Reshaping a nanobody against a bacterial SEC-C domain protein

The target is a bacterial SEC-C domain-containing protein, or possibly one domain of it. The site combines aromatic side chains from helices and strands with an acidic stretch running along a strand into a loop.

Target sequence: MAASDPCPCGRGERFGSCCGAMHAGAEAPTAERLMRARYSAFVVGDADFLLASWHPGTRPDASEFELEADTKWLRLLVEATELGGPFDQTGTVTFAAIGRTSEGRFEQREHSRFLRGGSTGWQYVDGDSMD

Starting nanobody: QVQLVETGGGLVQTGGSLRLSCKASGRDFSFYTFGWFRQAPGKERDFVAKILASGDSITYADSVKGRFTISRDNASNMVYLLMNNLKPEDTAVYYCAAKKRGLWVTARPDDFSYWGQGTQVTVSS

Predicted structure:
């Protein structure tokens, strides 16, 4: 993905000045921004960013972690946030990711939990799948 | 949502074979990753094998690699575990588990949302 491409996260910015900047080392200022950067990392296959932005207490071993490589991710919708602002210590993001495979379209919805910290500014802890 | 029912467990002699079946009922079978886990008395649930929703990405625990084969049949909504060259150490309750496809999957039980009730496999010496 080129820096001039639209960012997959759907904020209306170019990748290089949006999620790409966080992949390159900028800290996420909010839990929502970290979640969007993680989504974009799944789209581009940046496993290093995904592991670095994962809370150490919940991070999978690199050998156990797999991406669903046959998915074309179409759209990210952020449906709600609770806390997660620039001065908060915790936050949640509820989102829907819409994808497509040869079997058709599908939707993943999750209520994700985040903690402030780490080199990425915020870190993903875990989440609950929603249908 | 998906409901899972395992069958095919039983008593078998060392060196024998069994095939476990997992019937998945509910919608969107082809969008689920499935796994097999096992639990011996007094132990934690251990990963055995998983097969991603794409169908071609398969992972085995080292202890069963080369002896066990996971497969899926989207037409019949079935997941299988063919277990060859069984050993007494393979004695456990075997569970089928499912997770709707998403951005990632691991081999951890906590990543799987739906579980069957289990089927007992006992390997005698």
């Amino acid at each position: 993905m080129a820096a001039s491409d639209p960012c997959p996260c759907g904020r209306g910015e170019r990748f290089g000045s949006c999620c790409g900047a966080m992949h390159a080392g900028a800290e996420a200022p909010t839990a929502e921004r970290l979640m969007r950067a993680r989504y974009s990392a799944f789209v581009v296959g940046d496993a290093d960013f995904l592991l670095a932005s994962w809370h150490p207490g919940t991070r999978p071993d690199a050998s156990e972690f797999e991406l669903e490589a046959d998915t074309k991710w179409l759209r990210l919708l952020v449906e709600a946030t609770e806390l997660g602002g620039p001065f908060d210590q915790t936050g949640t993001v509820t989102f829907a990711a819409i994808g497509r495979t040869s079997e058709g379209r599908f939707e993943q919805r999750e209520h994700s939990r985040f903690l402030r910290g780490g080199s990425t500014g915020w870190q993903y802890v875990d989440g609950d799948s929603m249908d | 949502q998906v409901q899972l029912v395992e069958t095919g467990g039983g008593l078998v002699q060392t060196g024998g074979s069994l095939r476990l079946s997992c019937k998945a009922s509910g919608r969107d079978f082809s969008f689920y990753t499935f796994g097999w886990f096992r639990q011996a008395p007094g132990k934690e649930r251990d990963f055995v094998a998983k097969i991603l929703a794409s169908g071609d990405s398969i992972t085995y625990a080292d202890s069963v690699k080369g002896r066990f084969t996971i497969s899926r049949d989207n037409a019949s909504n079935m997941v299988y575990l063919l277990m060859n060259n069984l050993k007494p150490e393979d004695t456990a309750v075997y569970y089928c588990a499912a997770k709707k496809r998403g951005l990632w999957v691991t081999a951890r039980p906590d990543d799987f949302s739906y579980w069957g009730q289990g089927t007992q496999v006992t390997v005698s010496s």

The structures and binding effects described here are all computed, not measured. Residues are numbered sequentially along each chain, without an antibody numbering scheme. Each mutant is built on and compared with the baseline, the best design so far.

What does S54E + G102L do?

Prediction: The mutant comes out far behind, with no reliable pose. In the baseline, binder Ser54 rests against target Asp70, and binder Gly102 grazes target Glu68, Trp73 and Gln108. Charge repulsion at 54 or crowding at 102 could be responsible, but the pair cannot be separated.

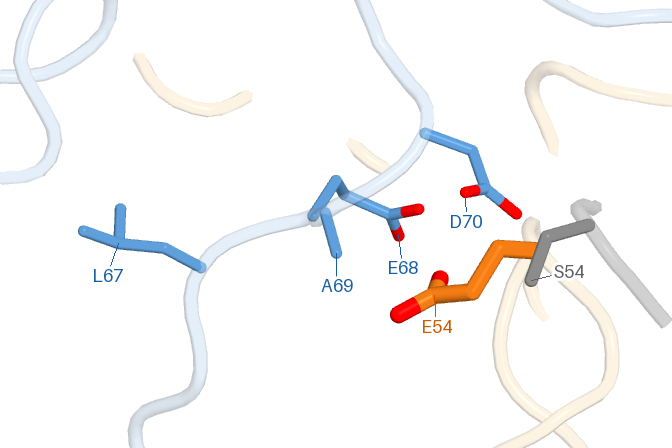
S54E near target Glu68 and Asp70, with the old side chain gray, the new one orange and target residues blue. Here and below, any dashes link polar atoms that lie close in one sampled model; the text goes by what most predictions agree on, which may be fewer bonds.

How does L52Q fare in CDR2?

Prediction: The interface holds level. Leucine lies against target Glu66 and Glu68. Glutamine keeps the Glu68 contact and hydrogen-bonds to Glu66 and the Leu67 backbone, perhaps only repaying the cost of shedding its bound water.

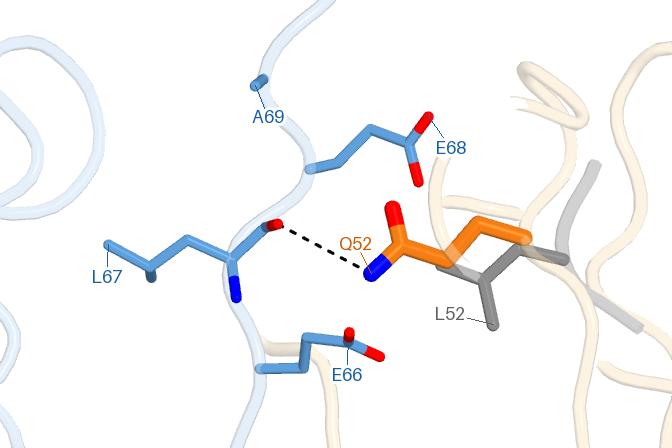
L52Q with target Glu66, Leu67 and Glu68.

What about F31I + G102R?

Prediction: The modelled interface deteriorates sharply, and no convincing pose emerges. Binder Phe31 had covered target Glu103, Gly104 and Phe106. Losing that ring may matter, though this mutant also puts a long side chain in place of Gly102.

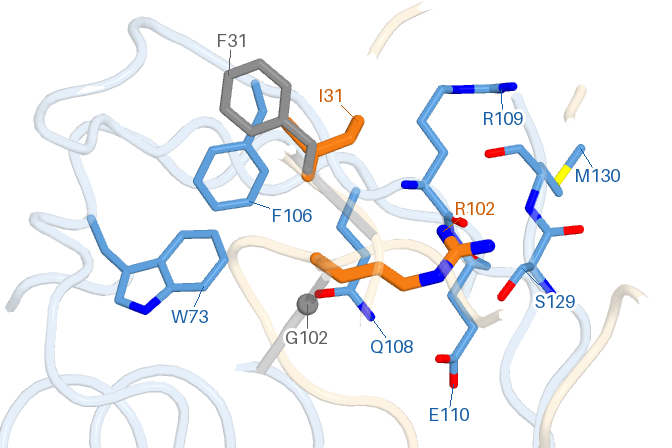
F31I + G102R laid onto the baseline pose, with target Trp73, Phe106 and Gln108.

What happens with R101K in CDR3?

Prediction: The mutant ties with the baseline. Arginine forms salt bridges with target Glu68 and Asp70. Lysine keeps only the Glu68 bridge, along with the hydrogen bond to target Thr71 and the packing against Thr101 and Phe106. Binder Thr33 also loses its bond to Glu68. Either long, positive side chain seems to suit this acidic patch.

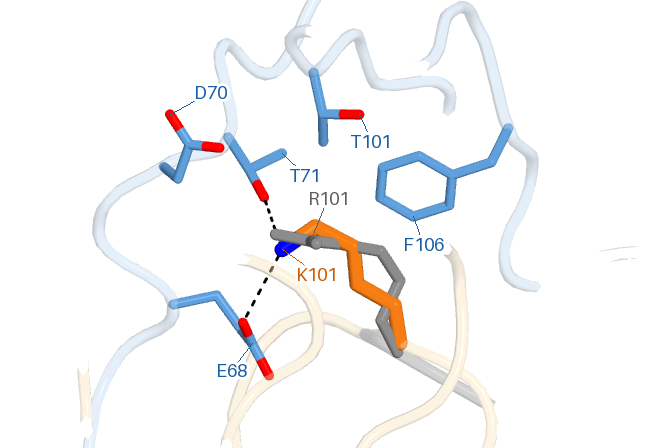
R101K with target Glu68, Asp70, Thr71, Thr101 and Phe106.

What is the effect of G102D?

Prediction: Predicted affinity falls, and the pose becomes uncertain. Aspartate adds bulk and negative charge where glycine only brushed target Glu68, Trp73 and Gln108. Since the leucine and arginine mutants also lost ground, limited room or a need for glycine's flexibility is a plausible common cause. Only this mutant isolates the position.

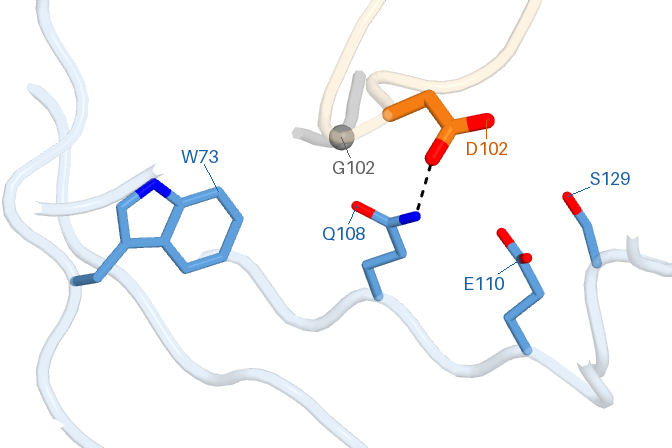
G102D with target Trp73, Gln108 and Glu110.

How does L103F + V105I compare?

Prediction: It comes out ahead and becomes the baseline. Binder Leu103 sits among target Phe42, Trp73, Phe95 and Gln108. Phenylalanine also reaches Tyr39 and Ala97, and the backbone hydrogen bond here switches from Gln108 to Glu68. Binder Ile105 keeps valine's backbone bond to target Glu66. Fuller packing of the aromatic pocket is a likely explanation, although either substitution could contribute.

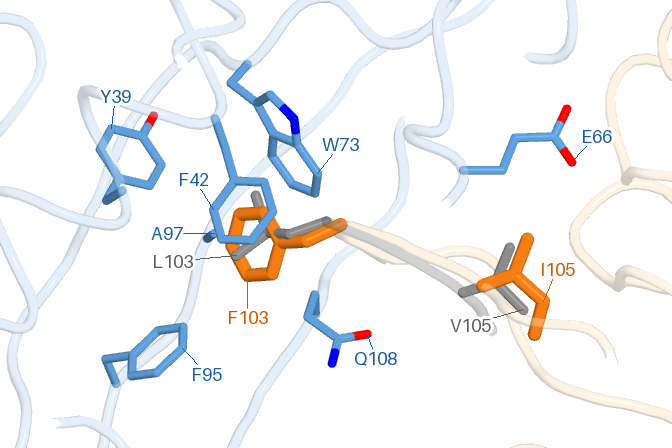
L103F + V105I with target Tyr39, Phe42, Glu66, Trp73, Phe95 and Ala97.

What does S30R do in CDR1?

Prediction: Little changes. Arginine keeps serine's contact with target Glu103 and adds a hydrogen bond to its backbone, but forms no salt bridge. Binder Ser54 gains a bond to target Asp70 while binder Arg108 leaves target Pro60, so the shifts may cancel.

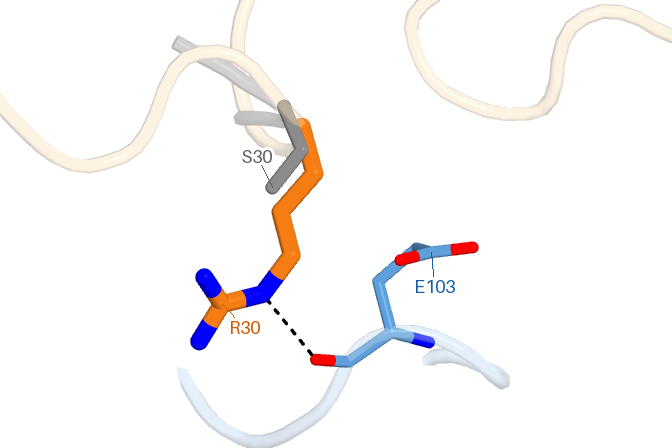
S30R with target Glu103.

And F31L, next door?

Prediction: Predicted affinity stays about the same. Leucine gives up the ring's packing against target Glu103 and Gly104 and only skims Phe106. Those contacts apparently contribute little, which points suspicion toward G102R in the earlier pair, though isoleucine was not tested alone.

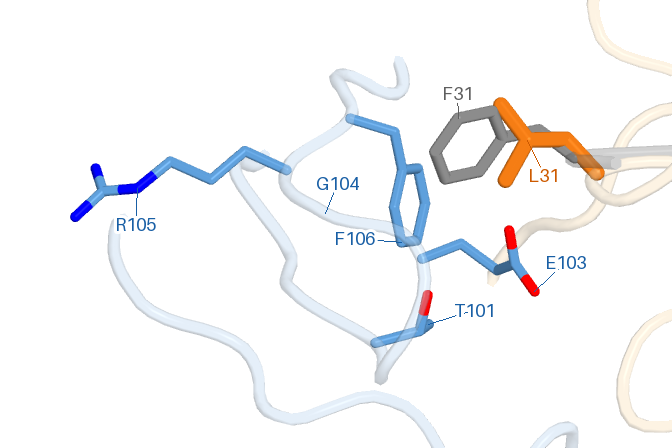
F31L with target Glu103, Gly104 and Phe106.

Where does T106P leave the design?

Prediction: It lands far behind, without a dependable pose. Binder Thr106 lies against target Pro60 and Glu64. Proline removes a backbone NH and restricts the chain, which may disturb the neighboring bond between binder Ile105 and target Glu66.

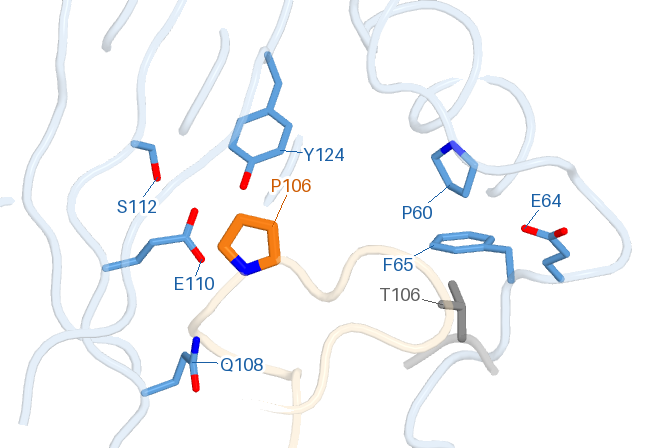
T106P laid onto the baseline pose, with target Pro60, Glu64 and Phe65.

What follows from F103W?

Prediction: The modelled interface deteriorates. Tryptophan retains phenylalanine's pocket contacts and adds a hydrogen bond to target Glu110. However, binder Leu52 leaves target Glu66 and Glu68, and binder Phe31 leaves target Gly104. The larger ring may fit only by shifting the rest of the nanobody.

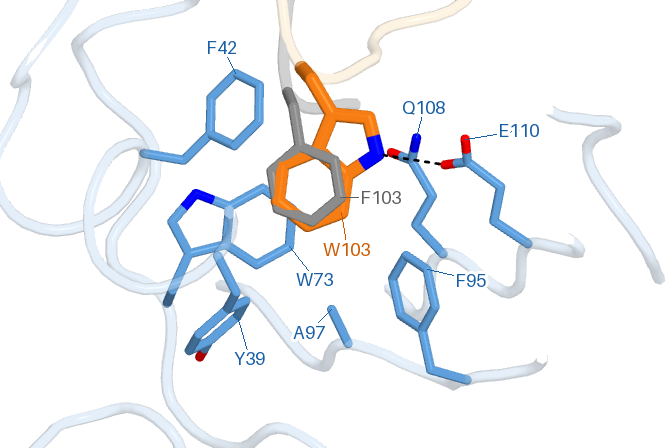
F103W with target Tyr39, Phe42, Trp73, Phe95 and Glu110.

How does T33N perform?

Prediction: Predicted affinity rises sharply, and the substitution is carried forward. Binder Thr33 only grazes target Glu68 in the baseline, whereas asparagine hydrogen-bonds to it, its amide being a suitable donor for a carboxylate. Meanwhile, binder Leu52 loses its contact with Glu68, and binder Arg101 its salt bridge to it. The contacts alone do not explain so large a gain.

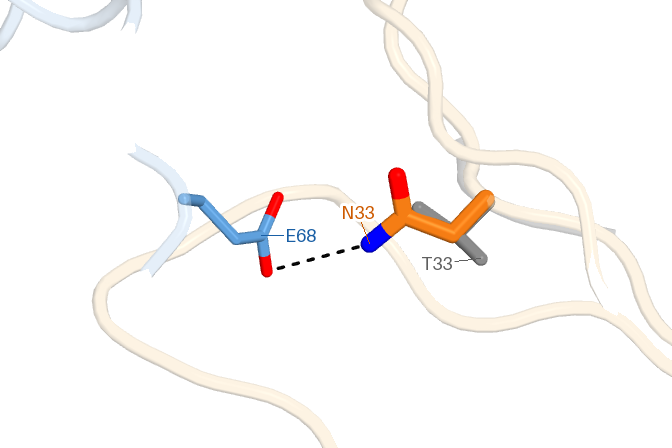
T33N with target Glu68.

What does W104F do?

Prediction: The mutant falls far behind and has no trustworthy pose. Binder Trp104 nestles against target Phe42, Trp54 and Phe65. Phenylalanine is also aromatic, but may lack the size and shape that this cluster needs.

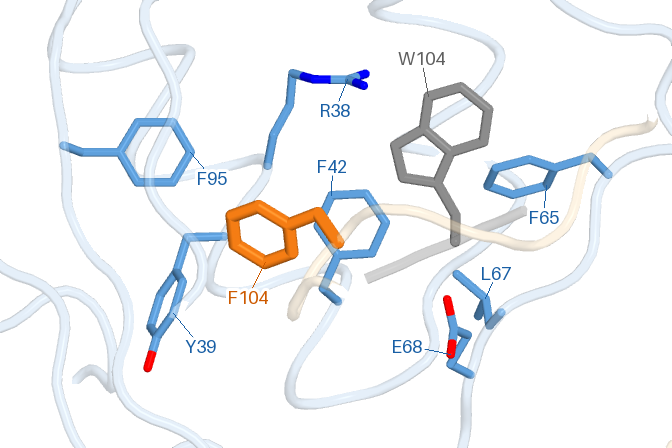
W104F laid onto the baseline pose, with target Tyr39, Phe42 and Phe65.

What about A107T?

Prediction: The modelled interface improves, giving a new baseline. Alanine has only glancing contact with target Glu64, while threonine's backbone hydrogen-bonds to that residue's backbone. Binder Thr106 moves from Glu64 to target Phe65, and binder Arg108 engages target Pro60 and the Thr58 backbone. Threonine's preference for extended conformations may help align CDR3 with the target strand.

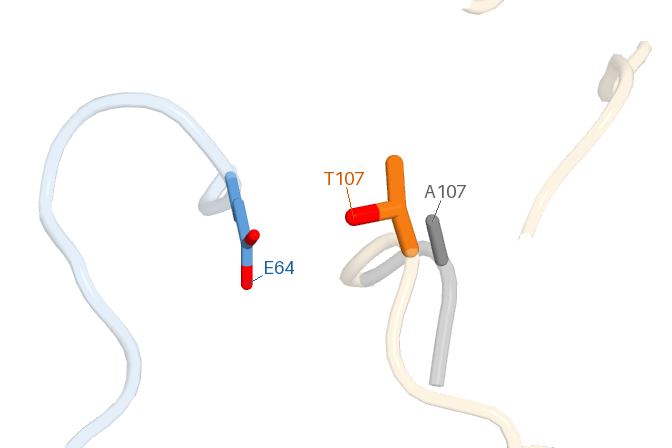
A107T with target Glu64.

How does W104F fare with binder Thr107 in place?

Prediction: Again it trails badly, with no credible pose. The added backbone pairing apparently cannot make up for replacing tryptophan against target Phe42, Trp54 and Phe65.

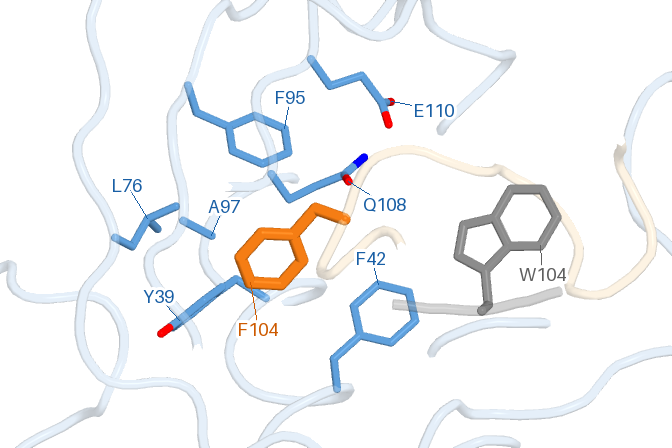
W104F laid onto the baseline pose, with target Tyr39, Phe42 and Phe95.

What is the result of W104G + T107W?

Prediction: Predicted affinity falls. Binder Gly104 bonds to target Glu68 through its backbone but leaves the aromatic cluster uncovered. Binder Trp107 leans on target Glu64 without threonine's backbone bond, and binder Phe103 loses its contact with target Tyr39 and its bond to Glu68. Either substitution could be costly, and the contacts do not show why the setback is smaller than with W104F.

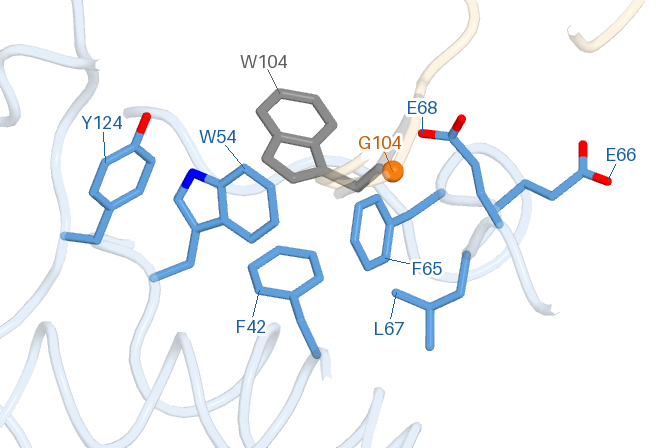
W104G with target Phe42, Trp54, Phe65 and Glu68.

What does F103L do?

Prediction: The mutant comes out far behind. Leucine keeps most pocket contacts and the backbone bond to target Glu68, and adds one to Gln108, but no longer reaches Ala97. That modest change hardly explains the size of the drop. Still, with binder Ile105 unchanged, the result supports phenylalanine as a contributor to the earlier gain, probably through a snugger fit.

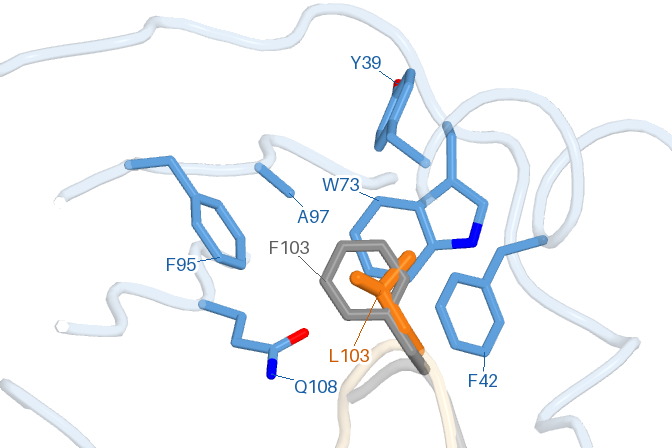
F103L with target Tyr39, Phe42, Trp73, Phe95 and Ala97.

The best design carries T33N + L103F + V105I + A107T. It comes out far ahead of the starting nanobody in the prediction, with a confidently modelled interface.

Final nanobody: QVQLVETGGGLVQTGGSLRLSCKASGRDFSFYNFGWFRQAPGKERDFVAKILASGDSITYADSVKGRFTISRDNASNMVYLLMNNLKPEDTAVYYCAAKKRGFWITTRPDDFSYWGQGTQVTVSS

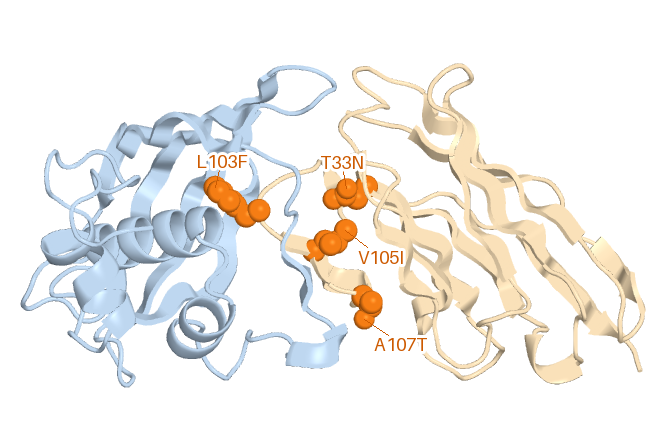
The final complex, with the target pale blue, the binder pale orange and side chains that differ from the start shown as orange spheres.

The predictions favor a binder whose CDR3 fills the target's aromatic surface. Binder position 103 does best with phenylalanine, rather than leucine or tryptophan, in the pocket lined by target Tyr39, Phe42, Trp73, Phe95 and Ala97. Position 104 favors tryptophan against target Phe42, Trp54 and Phe65. The backbones of binder Phe103, Ile105 and Thr107 pair with target Glu68, Glu66 and Glu64, and beta-branched side chains at 105 and 107 appear to suit that arrangement.

Around the acidic stretch, the models favor asparagine at binder position 33, facing target Glu68, and accept arginine or lysine at 101. Binder Lys50 and Ser57 contact target Glu66 but were never varied, while positions 30, 31 and 52 show some tolerance. The changes to avoid are replacing binder Gly102 or Trp104, putting proline at 106, and resizing Phe103 for the sake of an extra hydrogen bond.